# Reading a minibinder's interface with a Uma2 family endonuclease

Our target was a Uma2 family endonuclease from Armatimonas. Its binding site combined a beta strand available for pairing, an N-terminal helix, and a loop leading into a later helix.

Here is the target: MSSVEEAIRLGEASGVRLEVAGGITTWEAFPSVRHQRAVDRIRASIQPAATPITDCGCVHYADIYIQFPDGSLKRPDIAIFCGEPEEQTTAVTMLPEAVIEIVSPDYEGKDLSVGVPFFLRQGIKDVIVFDPATGEVRHFRPSHSEQRYTSPQSIALTCGCTVTV

And here is the starting 75-residue minibinder: GRYLFIKVTITYIYEDDPKGKERILELYLFAGDGVTERMKDKQRRIAERYVKVLRKHLALKSVSSKMEVVELEVN

Here is the predicted structure of the unmutated complex.
């Protein structure tokens, strides 16, 4: 393990979350109770759509590392897969069908300015950004205009799962 | 798009390294279209925390940090 990797691990143990994209290592503070409550509520709502019937298993995890083909390392608040992802090392390499980011008051703009374009470019079919302070829900898909809603909002994902944000 | 970031560079040297090789950790805080004093304060606190953690867990001859605002292209 390189000394930089060791320093990163020590920092994370001390209360910062790291992501790497395009060679840039960014950080954010650990999430609040409000943030985690939103994560729990939204995840509890994820299920296969009743119609049309889907063969997607609607597997979901919070805050796991996903390694993308370009080498980037991201940890979306919620990631949704159609099957159980295979763990390669300390990160999942299966691309999620959908990701949901929950805005933190201390993390203004990064999700919308950096995160959403990144996920869409990687081929993720549904990207949702939820602001629990305002209740605003923004839903992004490739080749579609952004859709905006006020929470609570049930959204049908491309993979055949539904989620209430 | 082009955005502002607050970059902290942490430079450290292991106590038992006869060559005195500098190790570098670069951390960025997204600032978007403008940097605020609150953002700078947050980045300073993170730098201080990292330096403290490194000193506590590694046998270092030296450790220091530098903060600067940079503009980067992000895709």
């Amino acid at each position: 393990m390189s000394s930089v990797e060791e320093a990163i691990r020590l920092g994370e143990a001390s209360g910062v979350r790291l992501e790497v994209a395009g060679g840039i290592t960014t950080w954010e503070a650990f999430p609040s109770v409000r943030h985690q409550r939103a994560v729990d509520r939204i995840r509890a709502s994820i299920q296969p759509a009743a119609t049309p019937i889907t063969d997607c298993g609607c597997v979901h995890y919070a805050d796991i590392y996903i390694q993308f083909p370009d080498g980037s390392l991201k940890r979306p608040d919620i990631a949704i897969f159609c099957g159980e992802p295979e763990e390669q090392t300390t990160a999942v390499t299966m691309l999620p069908e959908a990701v949901i980011e929950i805005v933190s008051p201390d993390y203004e703009g990064k999700d919308l300015s950096v995160g959403v374009p990144f996920f869409l470019r990687q081929g993720i079919k549904d990207v949702i950004v939820f602001d629990p302070a305002t209740g605003e829900v923004r839903h992004f898909r490739p080749s579609h205009s952004e859709q905006r809603y006020t929470s609570p909002q049930s959204i049908a994902l491309t993979c055949g799962c539904t989620v209430t944000v | 798009g082009r955005y502002l970031f607050i970059k902290v560079t942490i430079t450290y040297i292991y106590e038992d390294d006869p060559k005195g090789k500098e190790r570098i950790l670069e951390l960025y805080l997204f600032a978007g279209d403008g940097v605020t004093e609150r953002m700078k304060d947050k980045q300073r606190r993170i730098a201080e925390r990292y330096v403290k953690v490194l000193r506590k867990h590694l046998a270092l001859k030296s450790v220091s940090s530098k903060m600067e605002v940079v503009e980067l292209e992000v895709n």

The binder's second strand paired with the target's strand at Thr25 and Trp27, while its helix ran past target Asp106, Trp27 and Leu10. Every structure and change in binding here was computed, not observed in an experiment.

Let's take the mutants in order, each built on and compared with the running best, initially the starting design. Replacements always refer to the binder.

## 1. Arg38Tyr

We begin in the binder's helix, where Arg38 formed a salt bridge with target Asp106. Tyrosine ranked about the same and was not kept. It hydrogen-bonded to Asp106 and lay against it, perhaps compensating for the lost charge pair.

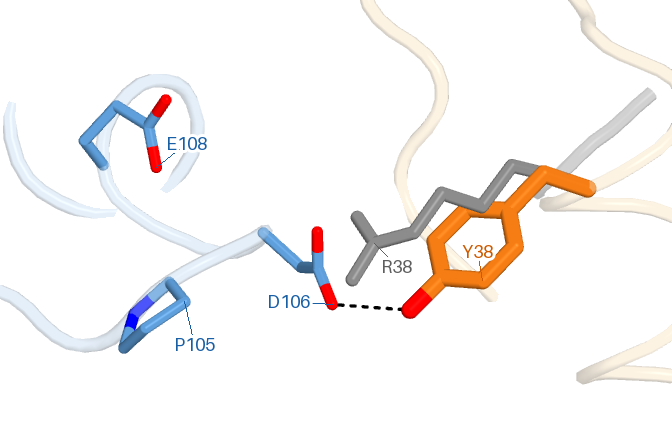
Arg38Tyr, with the old side chain gray, the new one orange, and target Pro105, Asp106 and Glu108 blue. Only one of the repeated predictions is pictured each time, with dashes for its possible hydrogen bonds; a bond that most other predictions lack is treated as absent in the text.

## 2. Gln43Asn and Ile46Met

Both helix residues touched target Trp27, Gln43 with a hydrogen bond, and Ile46 also met target Val16. This mutant ranked far better and became the running best. Asn43 kept the hydrogen bond, while Met46 extended its contacts to target Glu28 and Ala29. Methionine's flexible reach plausibly helped, though this pair alone could not assign credit.

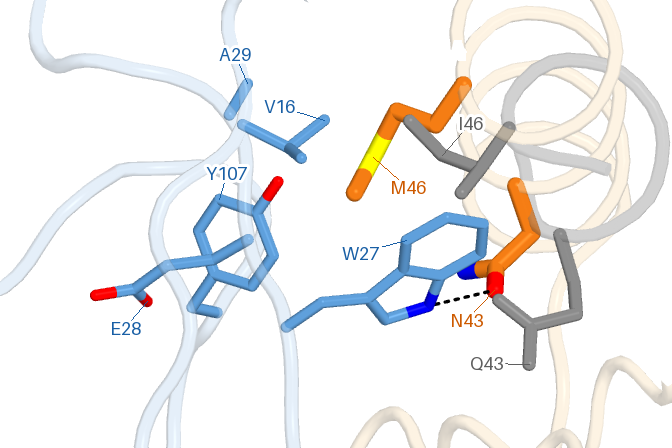
Ile46Met and Gln43Asn beside target Val16, Trp27, Glu28 and Ala29.

## 3. Leu27Ile and Arg49Trp

Leu27, on the pairing strand, rested against target Thr25 and Trp27; Arg49, in the helix, grazed target Ser14 and Gly15. Together the replacements were expected to hurt greatly. Ile27 traded target Thr25 for Leu18 and Thr26, and Trp49 reached target Val16 and Phe30. Binder Met46 lost its added contacts, possibly crowded by the tryptophan.

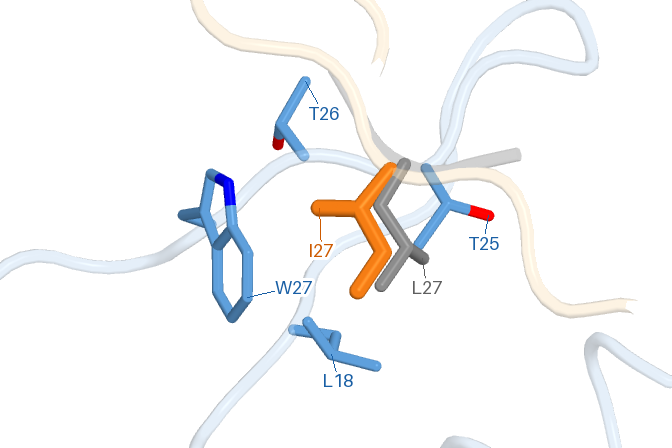
Leu27Ile with target Leu18, Thr25, Thr26 and Trp27.

## 4. Tyr3His and Leu54Glu

Tyr3, on the first strand, touched target Ser113, and Leu54, in the helix, brushed target Leu10. The pair ranked worse. His3 kept its contact, while Glu54 met Leu10 and hydrogen-bonded to target Ser14. Placing a charge beside leucine may have cost more than that bond returned.

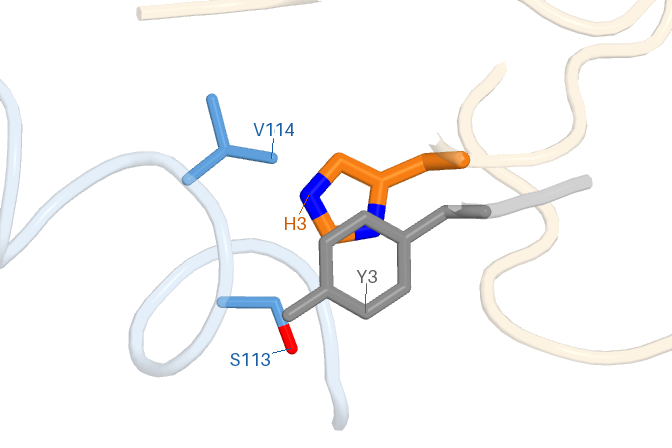
Tyr3His near target Ser113 and Val114.

## 5. Leu54Met

Now consider Leu54 alone, with its glancing contact to target Leu10. Methionine was expected to help greatly and was carried forward. It too only grazed Leu10, so that contact explained little. Elsewhere, binder Leu27 gained target Leu18 and binder Tyr50 gained target Val16, suggesting that the neighboring surfaces settled closer.

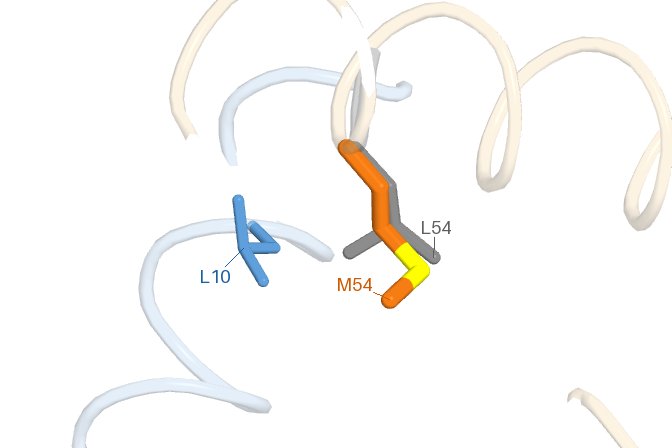
Leu54Met beside target Leu10.

## 6. Phe5Tyr

On the first strand, Phe5 scarcely reached target Ile24. Tyrosine left the ranking essentially unchanged, and the running best stood. Tyr5 sat more firmly against Ile24, but binder Tyr14 lost its hydrogen bond to target Glu6, possibly an even trade.

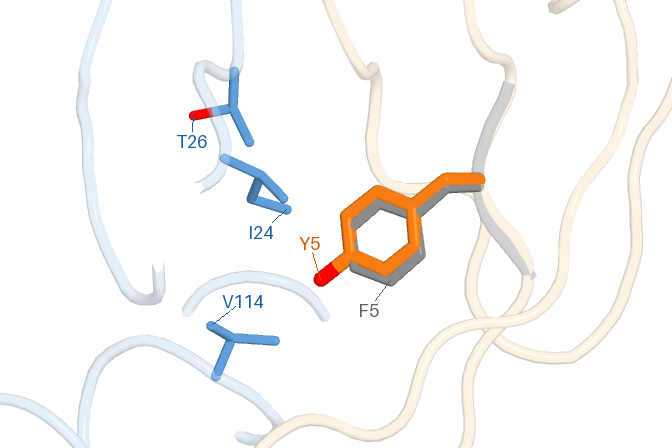
Phe5Tyr with target Ile24, Thr26 and Val114.

## 7. Tyr14Asn and Phe30Gln

Tyr14, on the first strand, hydrogen-bonded to target Glu6; Phe30, on the second, covered target Gly109, Lys110, Ser113 and Val114. This mutant ranked worse. Asn14 had no lasting partner, and Gln30 kept only Lys110 and a hydrogen bond to Ser113. An amide probably covered that patch less well than a ring, though either replacement could have mattered.

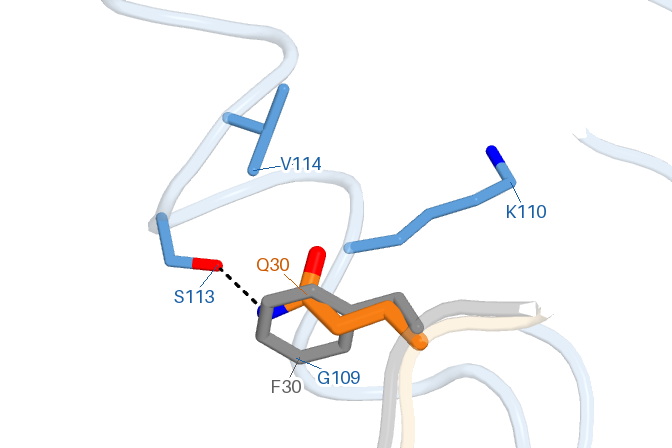
Phe30Gln facing target Gly109, Lys110, Ser113 and Val114.

## 8. Met54Gly

Back in the helix, Met54 only skimmed target Leu10. With glycine, the design ranked far worse. The faint contact persisted, so we need another explanation: glycine may have destabilized the helix or left a cavity within the binder.

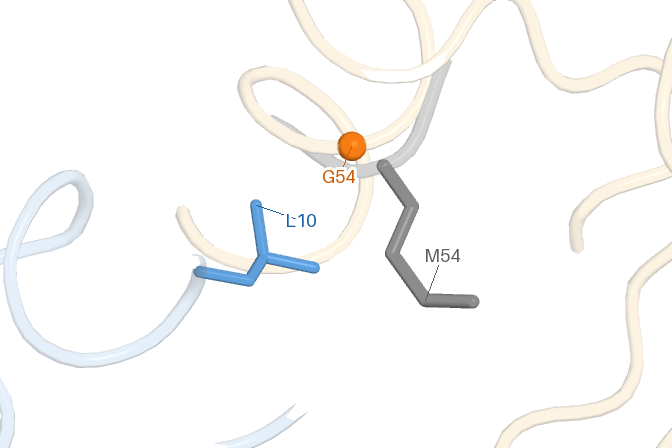
Met54Gly next to target Leu10.

## 9. Phe30Gln and Met46Leu

Phe30 covered the target patch around Lys110, while Met46 touched target Val16, Trp27 and Glu28. Replacing both was expected to hurt substantially. Gln30 lost target Gly109 and Ser113, and Leu46 exchanged Glu28 for target Ala29. Contacts gained elsewhere apparently could not offset disturbing both patches.

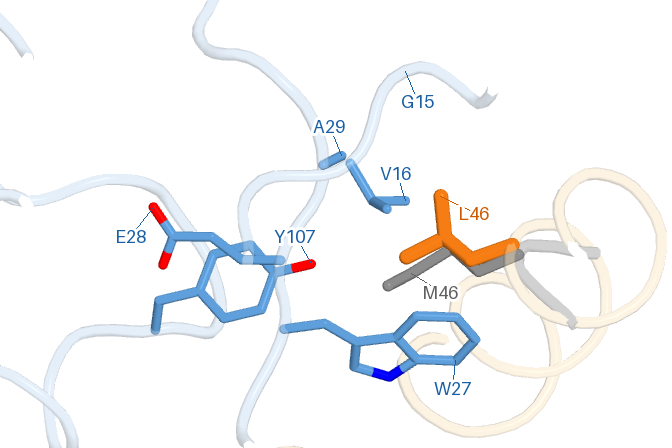
Met46Leu among target Val16, Trp27, Glu28 and Ala29.

## 10. Met46Ile

What about returning only Met46, spanning target Val16, Trp27 and Glu28, to isoleucine? That ranked far worse. Ile46 held Val16 and Trp27 but missed Glu28. Because binder Asn43 remained, this comparison isolated methionine's value, which probably came from its longer, unbranched chain.

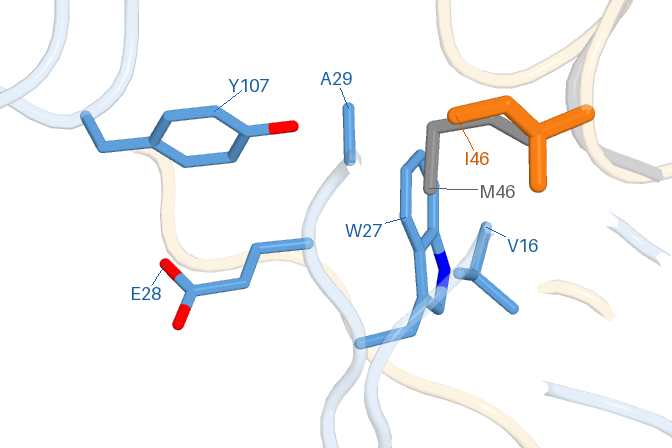
Met46Ile with target Val16, Trp27 and Glu28.

## 11. Phe30Leu and Val53Ser

Phe30 again started on the target's Lys110 patch, and Val53, in the helix, met target Leu10, Ala13 and Ser14. The combination was expected to hurt. Leu30 retained only target Lys110 and Val114, while Ser53 swapped its packing for a hydrogen bond to Leu10's backbone. Both smaller residues likely buried less surface.

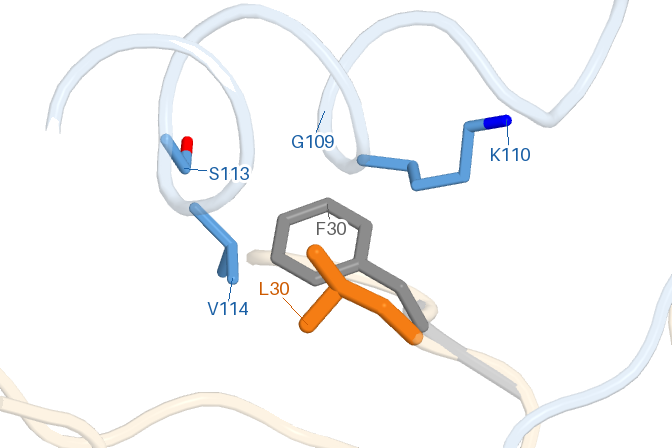
Phe30Leu beside target Gly109, Lys110, Ser113 and Val114.

## 12. Tyr28Ala and Asn75Tyr

Tyr28 leaned on target Ile24 and made the strand-pairing hydrogen bonds; the terminal Asn75 bonded through its backbone to target Arg121. The mutant ranked worse. All those bonds survived, but Ala28 lost Ile24. Although binder Leu72 picked up that contact, the missing ring may have mattered.

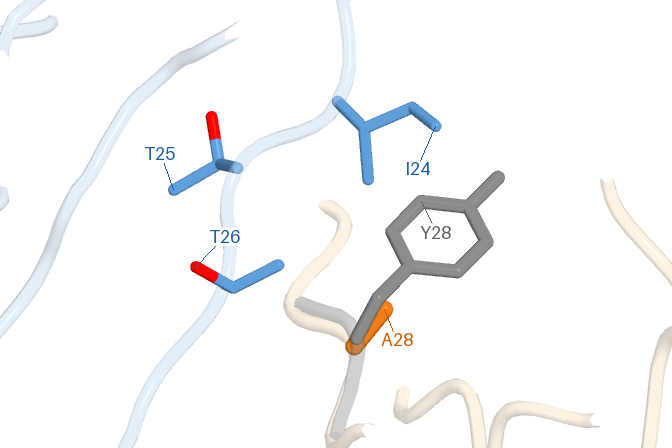
Tyr28Ala along target Ile24, Thr25 and Thr26.

## 13. Arg38Lys and Tyr50Leu

Arg38 paired with target Asp106. Further along the helix, Tyr50 touched target Leu10, Gly11, Ser14, Val16 and Trp27 and hydrogen-bonded to target Ala7's backbone. These replacements ranked far worse. Lys38 made no steady contact despite its charge, and Leu50, lacking ring and hydroxyl, kept only Ser14 and Trp27. Either loss could have contributed.

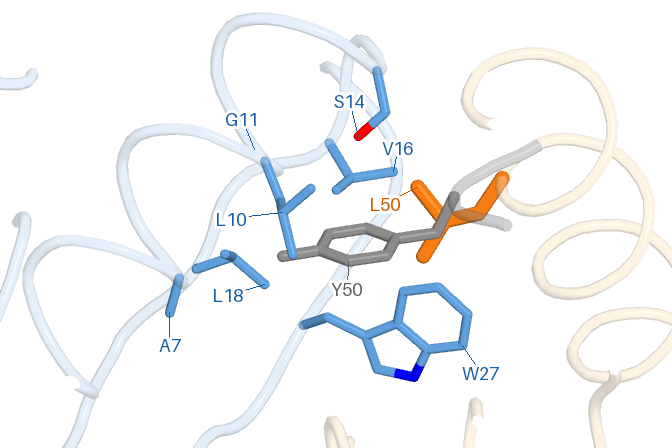
Tyr50Leu amid target Ala7, Leu10, Ser14, Val16 and Trp27.

## 14. Leu27Ala

Leu27 lay against target Leu18, Thr25 and Trp27. Trimming it to alanine was expected to hurt. Only the Trp27 contact remained, suggesting that a methyl group was too small for this largely hydrophobic space.

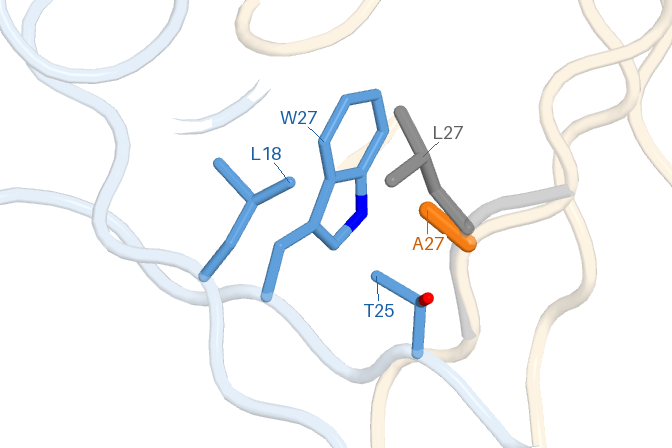
Leu27Ala near target Leu18, Thr25 and Trp27.

## 15. Ala47His and Met54Phe

These helix residues lightly touched target Trp27 and Leu10, respectively. The ranking came out far worse. His47 found no stable partner, Phe54 pressed against Leu10, and binder Phe30 lost target Ser113. The added rings may have shifted how the binder sat.

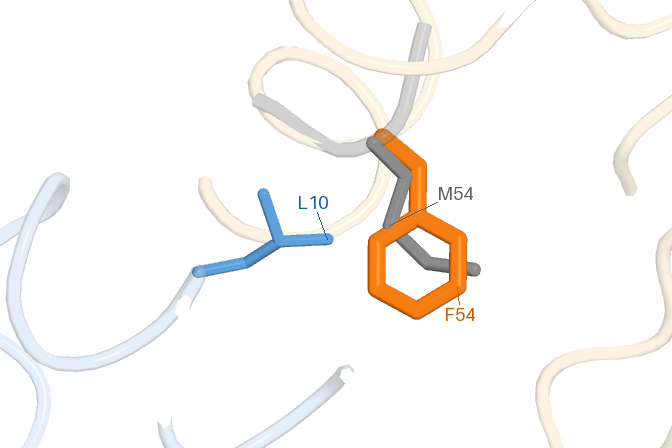
Met54Phe alongside target Leu10.

## 16. Leu27Phe and Val53Trp

Leu27 occupied the space by target Leu18, and Val53 faced the target's N-terminal helix. Enlarging both was expected to hurt severely. Yet both kept their partners, Phe27 added target Ala7, and Trp53 hydrogen-bonded to target Ala13's backbone. The contacts did not explain this result; strain from crowding was one possibility.

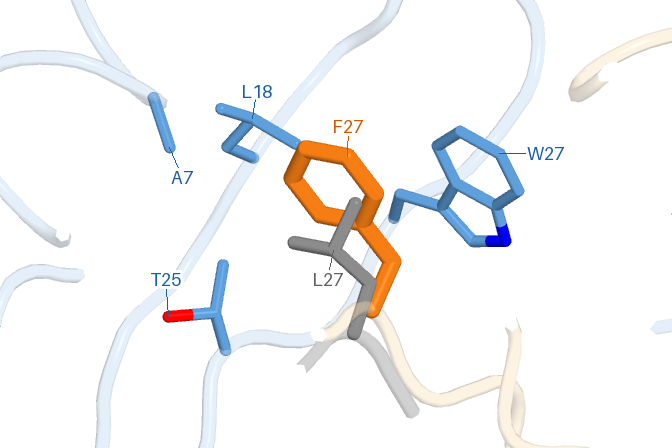
Leu27Phe with target Ala7, Leu18, Thr25 and Trp27.

## 17. Lys42Phe

Lys42, in the helix, lay along target Asp106 and Tyr107, forming a salt bridge with the aspartate. Phenylalanine ranked worse. It touched target Ala29 and Tyr107 but left Asp106, so the lost charge pairing was the likely cost.

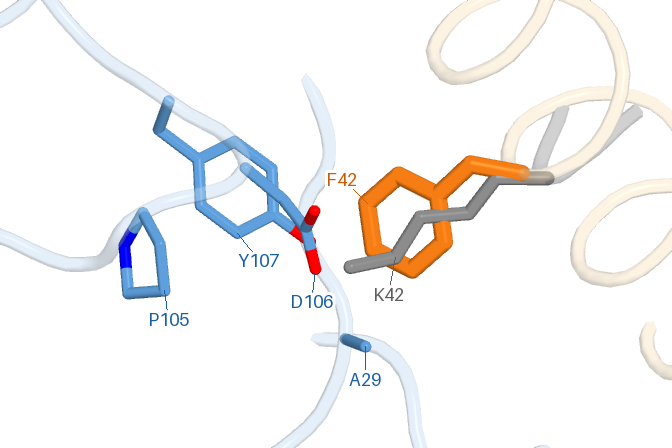
Lys42Phe near target Ala29, Asp106 and Tyr107.

## 18. Leu72Ile

On the third strand, Leu72 just brushed target Ile24. Isoleucine was expected to make little difference and was not retained. It met Ile24 more closely, apparently with little to gain there.

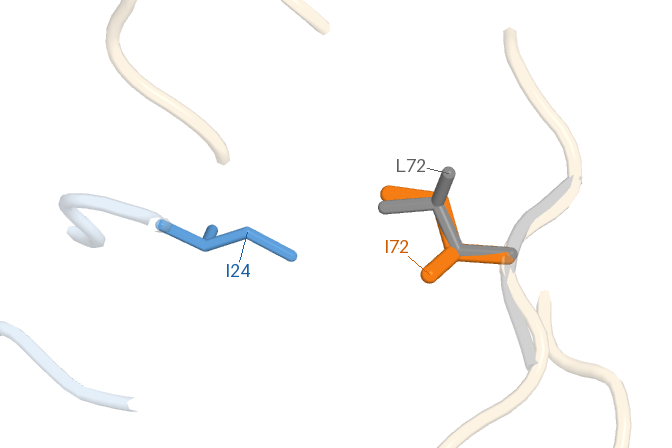
Leu72Ile beside target Ile24.

## 19. Arg23Gln and Leu29Ser

On the pairing strand, Arg23 had no persistent target partner, and Leu29 touched target Tyr107. This mutant ranked better and became the running best. Gln23 remained unengaged, and Ser29 only grazed target Trp27 and Tyr107. Binder Tyr12 gained packing and a hydrogen bond with target Met1, while binder Tyr14 lost target Glu6. These shifts offered no clear explanation, and neither replacement was tested alone.

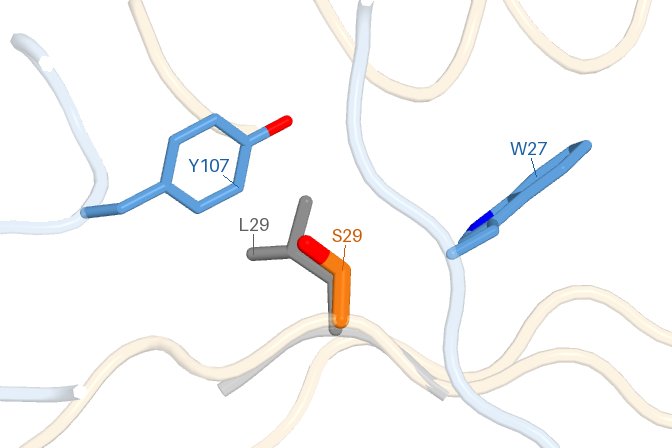
Leu29Ser with target Trp27 and Tyr107.

## What this target wants from a binder

The best design overall carried Arg23Gln, Leu29Ser, Gln43Asn, Ile46Met and Leu54Met. It ranked far better than the start, with a confidently predicted interface.

Here is its sequence: GRYLFIKVTITYIYEDDPKGKEQILELYSFAGDGVTERMKDKNRRMAERYVKVMRKHLALKSVSSKMEVVELEVN

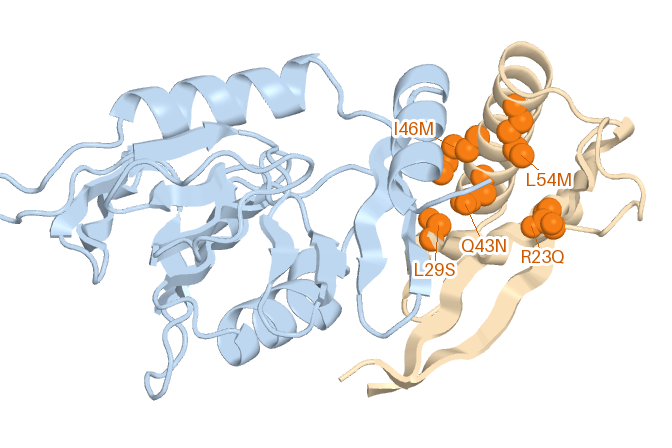
The final complex, with the target pale blue, the binder pale orange, and side chains differing from the start as orange spheres.

So what should we take away? The predictions favored a binder strand paired with the target's, carrying leucine at 27 against target Leu18 and Trp27. In the binder's helix, they favored flexible methionines at 46 and 54, and lysine at 42 beside target Asp106.

Paired replacements suggested, less directly, keeping the binder's aromatic Tyr28, Phe30 and Tyr50 for broad coverage, and its compact Val53. Binder positions 5, 38 and 72 each tolerated the single replacement tried.

The predictions disfavored isoleucine at 46, glycine at 54, alanine at 27 and phenylalanine at 42, as well as pairs adding bulky rings around the helix's hydrophobic face. Above all, they favored side chains that fit, since extra contacts alone did not reliably improve predicted binding.